# Reading the interface of a SUFU minibinder

The starting design is a 67-residue minibinder with two helices and a strand, and its strand pairs with a strand of the target, Suppressor of fused protein (SUFU) from Actinomycetes. However plausible they look, all structures and binding effects here are computed, not measured.

Target sequence: MSPDEILTLVEQSYRAYFEAEPARASVSFLGVEPMDVLRFEGLAEVVNYVSLGMARRPMTGGDELVVAEDGPRAELVMQCRGDGGDLWRQLAVLASAPVVEGLVYSAGSRIDLETPLASGSRCTGAIVVAAELARLDFDGGAVEFLRLLPATANELAWARVHGSDALTERWNLQGVDLLDLGRPGAKLD

Starting design: MKMKFIKDKKEWEELSKEFDKELEDFEKLLKKLGVTDEKELEELVNAYKRYLRRKYKLFYIYDDLDN

Here is the predicted structure of the unmutated complex.
């Protein structure tokens, strides 16, 4: 299956899941094929941002010179309450990182962007978890949908020591509003 | 991983030409140094391409979200 056919199936999965027409941005990282970011408006002021183009190629580690054809493929999903502003640009950055930085994302991964995820956000990275969308199987591979949970630098540092699952449990126990990009960090002591 | 977003087409085209030229020069250098195996050449050029991507850290915006 060609990359364009894979991305067509990915967009179909998004449209079926969100049951809405998206707004679309299109960007190209230098030396890489173009990608899109789609914005789906949901209920209760929730807005969803998704990558469309990361699954064009399998992710590979920085030490590998040749990308395995059947290697892992993914697309990224984020959500926030209200207009995410320039969040979509940072989503594009994160979705390009496998090609640009040689990163492989999976559930439990921690991402440190080292800059705010959006203007005014105290979050500078994210924890990766499995998204609600079902894995997309195709002949020769599959696409996983990965949700990014915004996190502050202190939370990411804490999770590096205690694990991503421990952080998400602490968020749940404290009632942290993960949809609020401007939120303060959770209590970690 | 701080990236820059460019909307100016001429600036993007100039940087893209610089990127392509660096790749061409590197491949020519490898051939002058005696790298003749096609697979090895491709692997080394691809590794250098990843390095250049990290050096430039640039996005071109074709369409912005309307807001």
């Amino acid at each position: 299956m060609s990359p364009d056919e894979i991305l067509t199936l990915v967009e179909q999965s998004y449209r079926a899941y969100f049951e809405a027409e998206p707004a679309r941005a299109s960007v190209s990282f230098l030396g890489v094929e173009p990608m899109d970011v789609l914005r789906f408006e949901g209920l209760a002021e929730v807005v969803n941002y998704v990558s469309l183009g990361m699954a064009r190629r399998p992710m590979t580690g920085g030490d590998e010179l040749v990308v395995a054809e059947d290697g892992p493929r993914a697309e990224l999903v984020m959500q926030c309450r209200g207009d995410g502003g320039d969040l979509w640009r940072q989503l594009a950055v994160l979705a390009s990182a496998p090609v640009v930085e040689g990163l492989v994302y999976s559930a439990g991964s921690r991402i440190d962007l080292e800059t705010p995820l959006a203007s005014g956000s105290r979050c500078t990275g994210a924890i990766v978890v499995a998204a609600e969308l079902a894995r997309l199987d195709f002949d020769g591979g599959a696409v996983e949908f990965l949700r990014l949970l915004p996190a502050t630098a202190n939370e990411l540092a804490w999770a590096r020591v205690h694990g991503s699952d421990a952080l998400t449990e602490r968020w749940n126990l404290q009632g942290v509003d993960l949809l609020d990009l401007g939120r303060p960090g959770a209590k970690l002591d | 991983m701080k990236m820059k977003f460019i909307k100016d087409k001429k600036e993007w085209e100039e940087l893209s030409k610089e990127f392509d030229k660096e790749l061409e020069d590197f491949e020519k250098l490898l051939k002058k140094l005696g790298v003749t195996d096609e697979k090895e050449l491709e692997e080394l050029v691809n590794a250098y391409k990843r390095y250049l991507r990290r050096k430039y850290k640039l996005f071109y915006i074709y369409d912005d979200l309307d807001n």

The binder's strand forms backbone hydrogen bonds with target Ser26 and Ser28. Its helices lie against the target loop around Leu30 and the helical patch around Val100, while its tail reaches target Trp88.

## 1. Mutant D64S

Q: Is D64S favourable or unfavourable for binding?

A: Favourable, by prediction. In the binder's tail, Asp64 rests against target Trp88 and forms a salt bridge with Arg89. Serine gives up the bridge and only grazes the target, but binder Asp66 gains packing and a hydrogen bond with Trp88, and binder Arg50 bonds to the backbone of target Gly62. The smaller, neutral residue may let the tail settle differently. D64S enters the baseline.

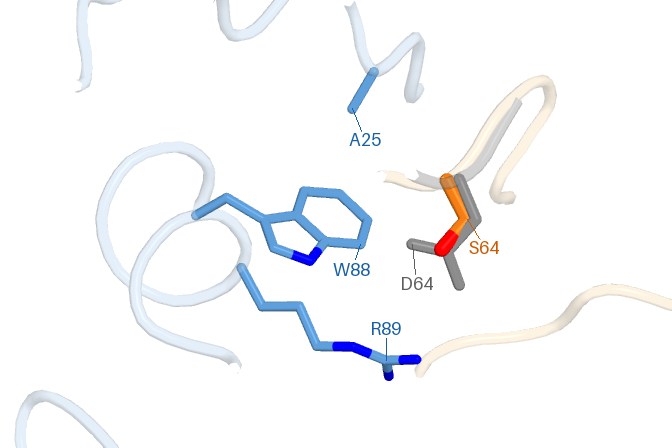
D64S, with the old side chain gray, the new one orange, and target Ala25, Trp88 and Arg89 blue. Only one of the repeated predictions is pictured each time, with dashes for its possible hydrogen bonds; the discussion ignores those that don't recur across predictions.

## 2. Mutant D66E

Q: Consider D66E. Does it raise, lower or preserve binding?

A: It lowers predicted binding. Glutamate in this tail position still touches target Trp88, but loses aspartate's hydrogen bond to it and the salt bridge with target Arg89. The charge is unchanged, so the extra length probably misplaces the carboxylate. Asp66 stays.

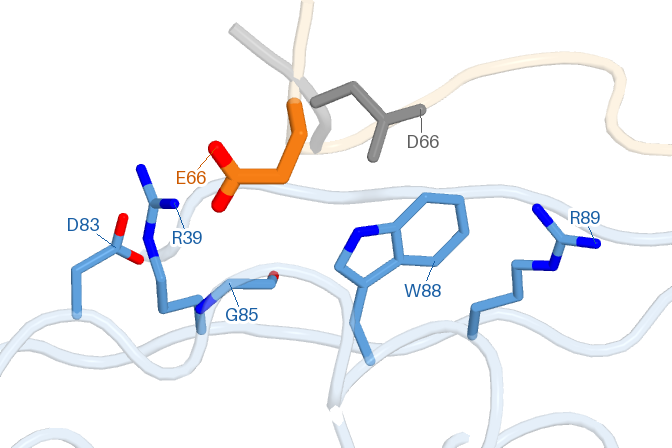
D66E near target Arg39, Trp88 and Arg89.

## 3. Mutant E42T

Q: A colleague wonders how E42T compares with the baseline. What is your opinion?

A: It is predicted to bind more poorly. Glu42, in the binder's second helix, only brushes target Val66, and threonine makes no lasting contact. So small a difference explains little, though threonine's poorer fit to helices might contribute. The edit is dropped.

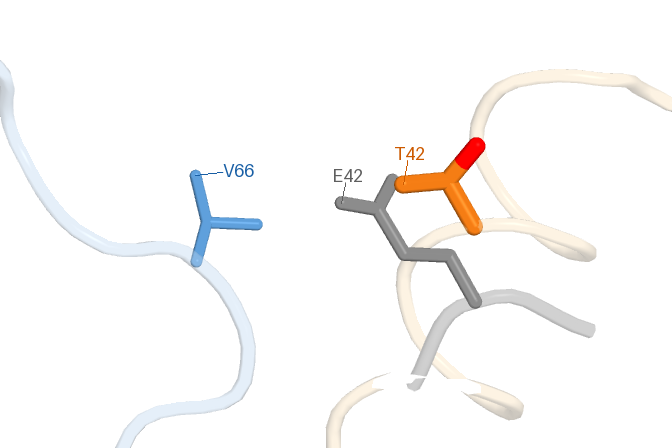
E42T beside target Val66.

## 4. Mutant R53I

Q: What is the expected outcome of R53I relative to the baseline?

A: Binding is likely much improved. Arg53, in the binder's second helix, hydrogen-bonds to the backbone of target Gly31, but holds its charge among hydrophobic residues and near target Arg57. Isoleucine loses that bond and nestles against target Gly31, Val32, Val99 and Val100. A better nonpolar match and relief from repulsion plausibly outweigh the loss. R53I joins D64S in the baseline.

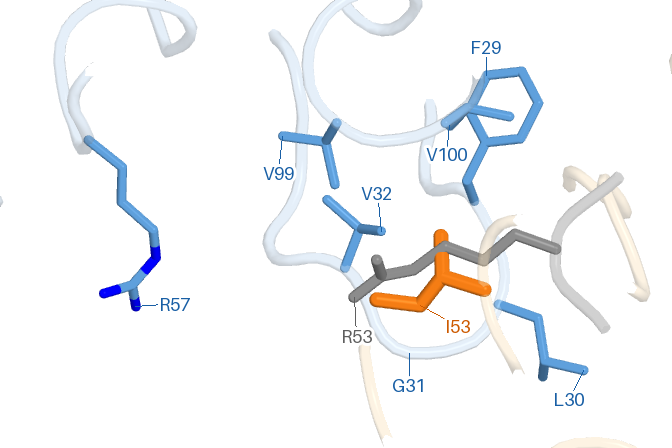
R53I among target Gly31, Val32, Arg57, Val99 and Val100.

## 5. Mutant Y60R

Q: Could you say how well the binder attaches after Y60R?

A: Far less well, in the prediction. Both residues at this binder strand position make the same backbone hydrogen bond with target Ser28, so the contacts do not explain the drop. Tyrosine may support the binder's own structure, and it stays.

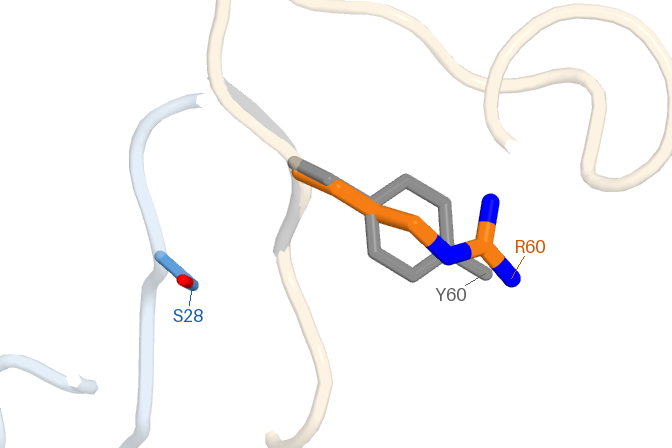
Y60R beside target Ser28.

## 6. Mutant L58H with Y62A

Q: Are L58H and Y62A together favourable or unfavourable?

A: Unfavourable for modelled binding. Binder Leu58, just before the strand, loses its packing and backbone bond with target Leu30. Within the strand, Tyr62 has a backbone bond to target Ser26 and lies against Ser26 and Ser28, whereas alanine meets target Trp88 instead. This suggests a shifted strand, though neither edit can be blamed alone. Neither is kept.

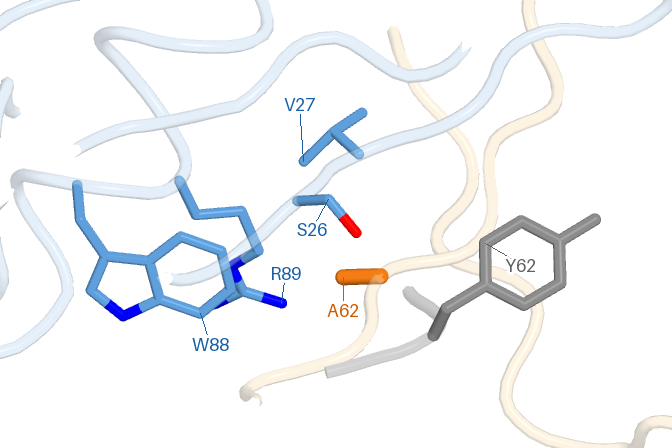
Y62A near target Ser26, Val27, Trp88 and Arg89, with the old binder laid onto the new pose.

## 7. Mutant M1A with F19T

Q: Consider M1A with F19T. Does the pair raise, lower or preserve binding?

A: It lowers computed binding. At the binder's N-terminus, Met1 covers target Leu94, Ala97 and Glu101, while Phe19 in its first helix covers target Leu30 and Gly31. The smaller replacements hardly reach the target. Lost hydrophobic contact is a likely cause, with each edit's share unknown. The baseline stands.

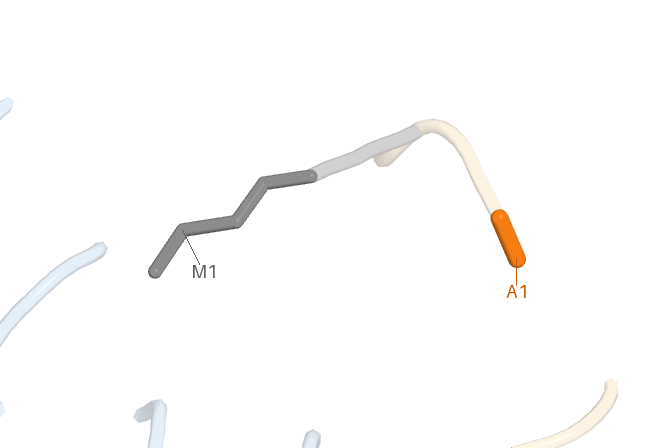
M1A, with the old binder laid onto the new pose and no target residue close enough to draw.

## 8. Mutant R54L

Q: What would you tell a colleague who asks how R54L compares with the baseline?

A: It is predicted to bind far more poorly. From the binder's second helix, Arg54 hydrogen-bonds to the backbones of target Gly62 and Val99 and leans on Val100. A leucine side chain cannot make those bonds, which may explain the result, but the mutant cannot be placed reliably, so its contacts are unknown. Arg54 stays.

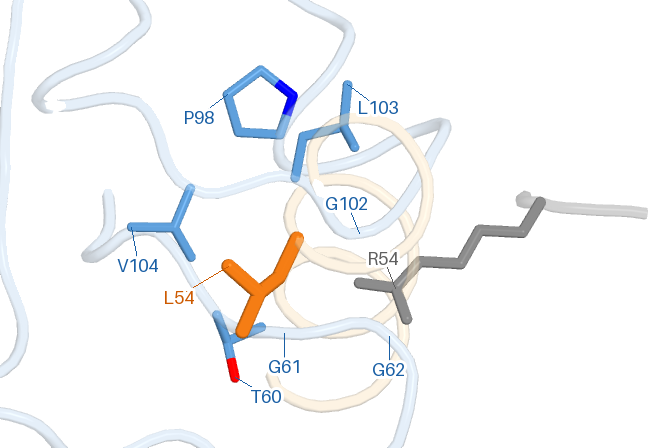
R54L laid onto the earlier design's pose, near target Gly61, Gly62, Pro98 and Gly102.

## 9. Mutant L65Y

Q: What binding outcome is expected for L65Y?

A: Likely impaired. In the binder's tail, Leu65 sits against target Ala23, Arg24, Ala25, Arg39 and Trp88. Tyrosine keeps these partners, adds target Tyr49 and bonds to the backbone of target Val37. However, binder Asp66 loses its hold on Trp88, and binder Asp63 its contact with Ala25. The larger ring seems to fit at its neighbours' expense. Leu65 stays.

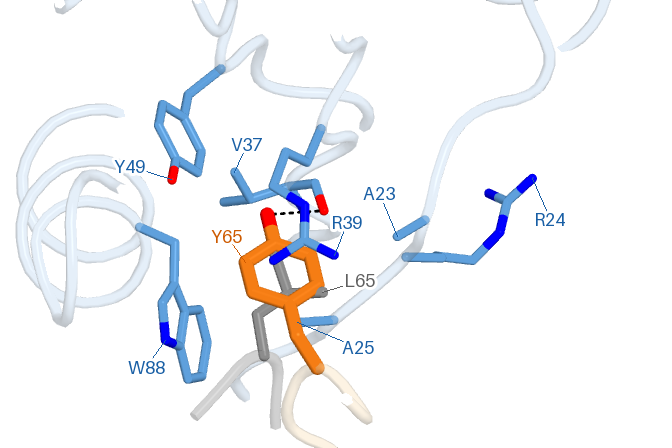
L65Y among target Ala25, Val37, Arg39, Tyr49 and Trp88.

## 10. Mutant F5D

Q: Could you say how well the binder attaches after F5D?

A: About as before, by prediction. Phe5, in the binder's opening loop, lies against target Arg89. Aspartate keeps that contact and adds a salt bridge, whose benefit may be offset by the cost of drawing charges out of water. The baseline keeps Phe5.

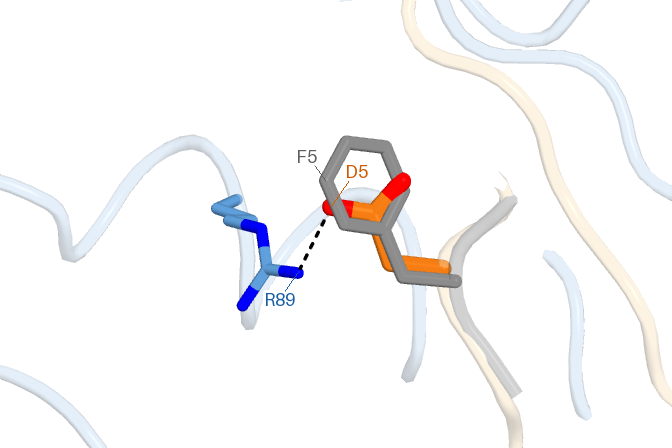
F5D beside target Arg89.

## 11. Mutant L58K

Q: Is L58K favourable or unfavourable for binding?

A: Neither; it looks neutral in the prediction. Lysine in this binder loop loses leucine's packing against target Leu30 but preserves the backbone hydrogen bond, suggesting that the packing is dispensable. The edit is not carried forward.

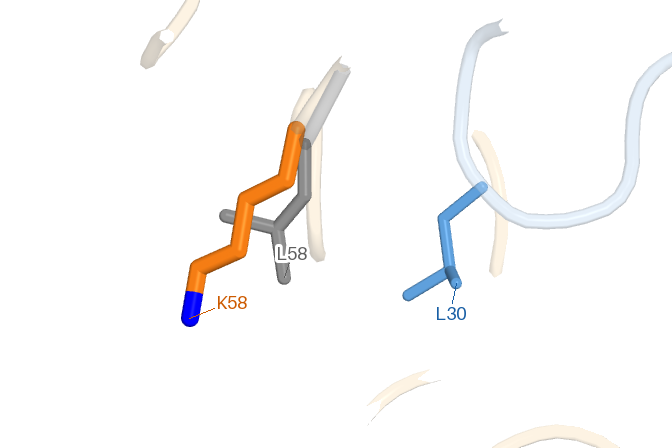
L58K beside target Leu30.

## 12. Mutant K57A with L58I

Q: Consider K57A with L58I. Is binding raised, lowered or preserved?

A: Predicted binding is sharply lowered. In the loop before the binder's strand, Lys57 contacts target Val100 and Glu101, bonding to the former's backbone and forming a salt bridge with the latter. Alanine loses all of this. Binder Ile58 keeps only the backbone bond to target Leu30, as lysine did harmlessly. That points toward K57A, but isoleucine's branching could also matter, and the edits are not separated. Both are dropped.

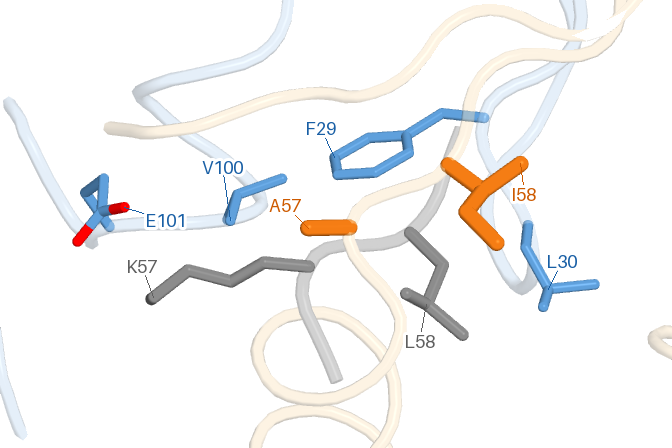
K57A and L58I near target Phe29, Leu30, Val100 and Glu101.

## 13. Mutant D63L

Q: A colleague would value your opinion: how does D63L compare with the baseline?

A: Its computed binding is far weaker. Asp63, ending the binder's strand, touches target Ala25 and shares a backbone bond with Ser26. Leucine loses both, and binder Asp66 lets go of target Trp88. Since leucine has the same backbone groups, the edit probably displaces the strand's end and the tail. Asp63 stays.

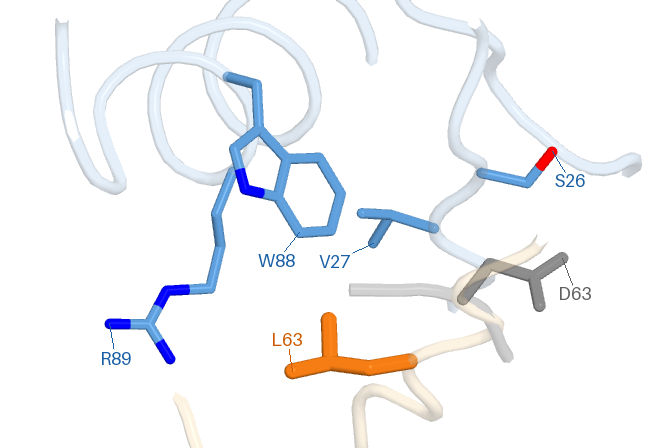
D63L near target Ser26, Val27, Trp88 and Arg89, with the old binder laid onto the new pose.

## 14. Mutant I61V

Q: What is the expected outcome of I61V?

A: Likely comparable to the baseline. In the binder's strand, Ile61 contacts target Trp88 and Arg89. Valine retains Trp88, while binder Phe59 picks up Arg89. Both side chains are branched, nonpolar and suited to strands, which may explain the tolerance. Ile61 stays.

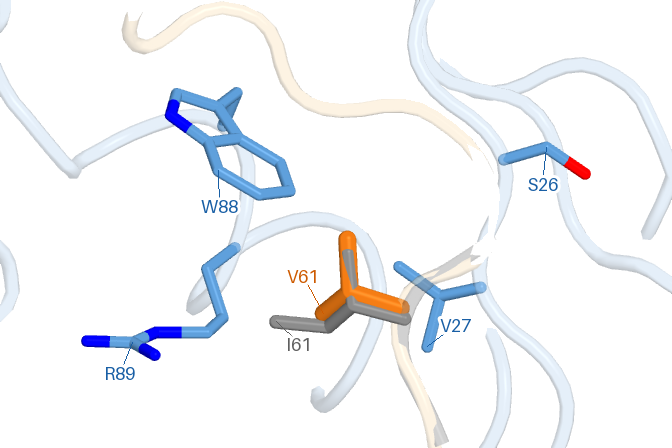
I61V near target Ser26, Val27, Trp88 and Arg89.

## 15. Mutant F59Y with Y62E

Q: Could you say how well the binder attaches after F59Y and Y62E?

A: It is predicted to attach better. Both edits lie in the binder's strand. Tyr59 keeps phenylalanine's contacts with target Val27 and Phe29, adds Val93 and hydrogen-bonds to Arg89. Binder Glu62 preserves tyrosine's packing and its backbone bond to target Ser26, and adds a hydrogen bond to Ser28. Either new bond could help, so the credit belongs to the pair. Both are kept.

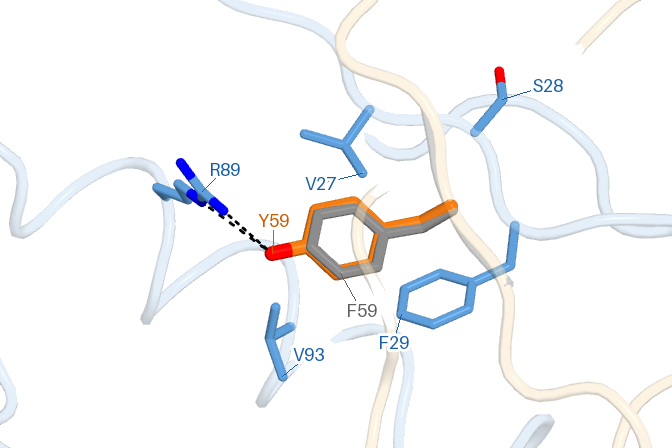
F59Y among target Val27, Phe29, Arg89 and Val93.

## The resulting design

The best design carries R53I, F59Y, Y62E and D64S. It is predicted to bind far better than the start, with a confidently modelled interface.

Final sequence: MKMKFIKDKKEWEELSKEFDKELEDFEKLLKKLGVTDEKELEELVNAYKRYLIRKYKLYYIEDSLDN

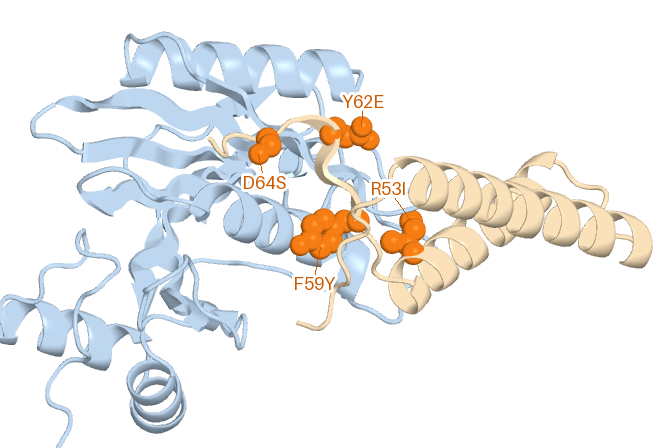
The whole final complex, with the target pale blue, the binder pale orange and side chains that differ from the start as orange spheres.

## What this target wants

The predictions favour unbroken backbone pairing between binder residues 58 to 63 and target Ser26, Ser28 and Leu30. Along this binder stretch they favour Tyr60, Asp63 and the combination of Tyr59 with Glu62, while tolerating lysine at 58 and valine at 61.

Around target Val99 and Val100, they favour nonpolar isoleucine at binder position 53, arginine at 54 to reach the target's backbone, and probably lysine at 57 to meet target Glu101. Bulky hydrophobic residues at binder positions 1 and 19 are preferred as a pair. In the binder's tail, small Ser64, nonpolar Leu65 and short, acidic Asp66 suit the surface around target Trp88.

The predictions argue against placing positive charge near target Arg57, disturbing the strand pairing or enlarging the tail's side chains. An added salt bridge or hydrogen bond does not by itself ensure better predicted binding, especially when neighbouring contacts are lost.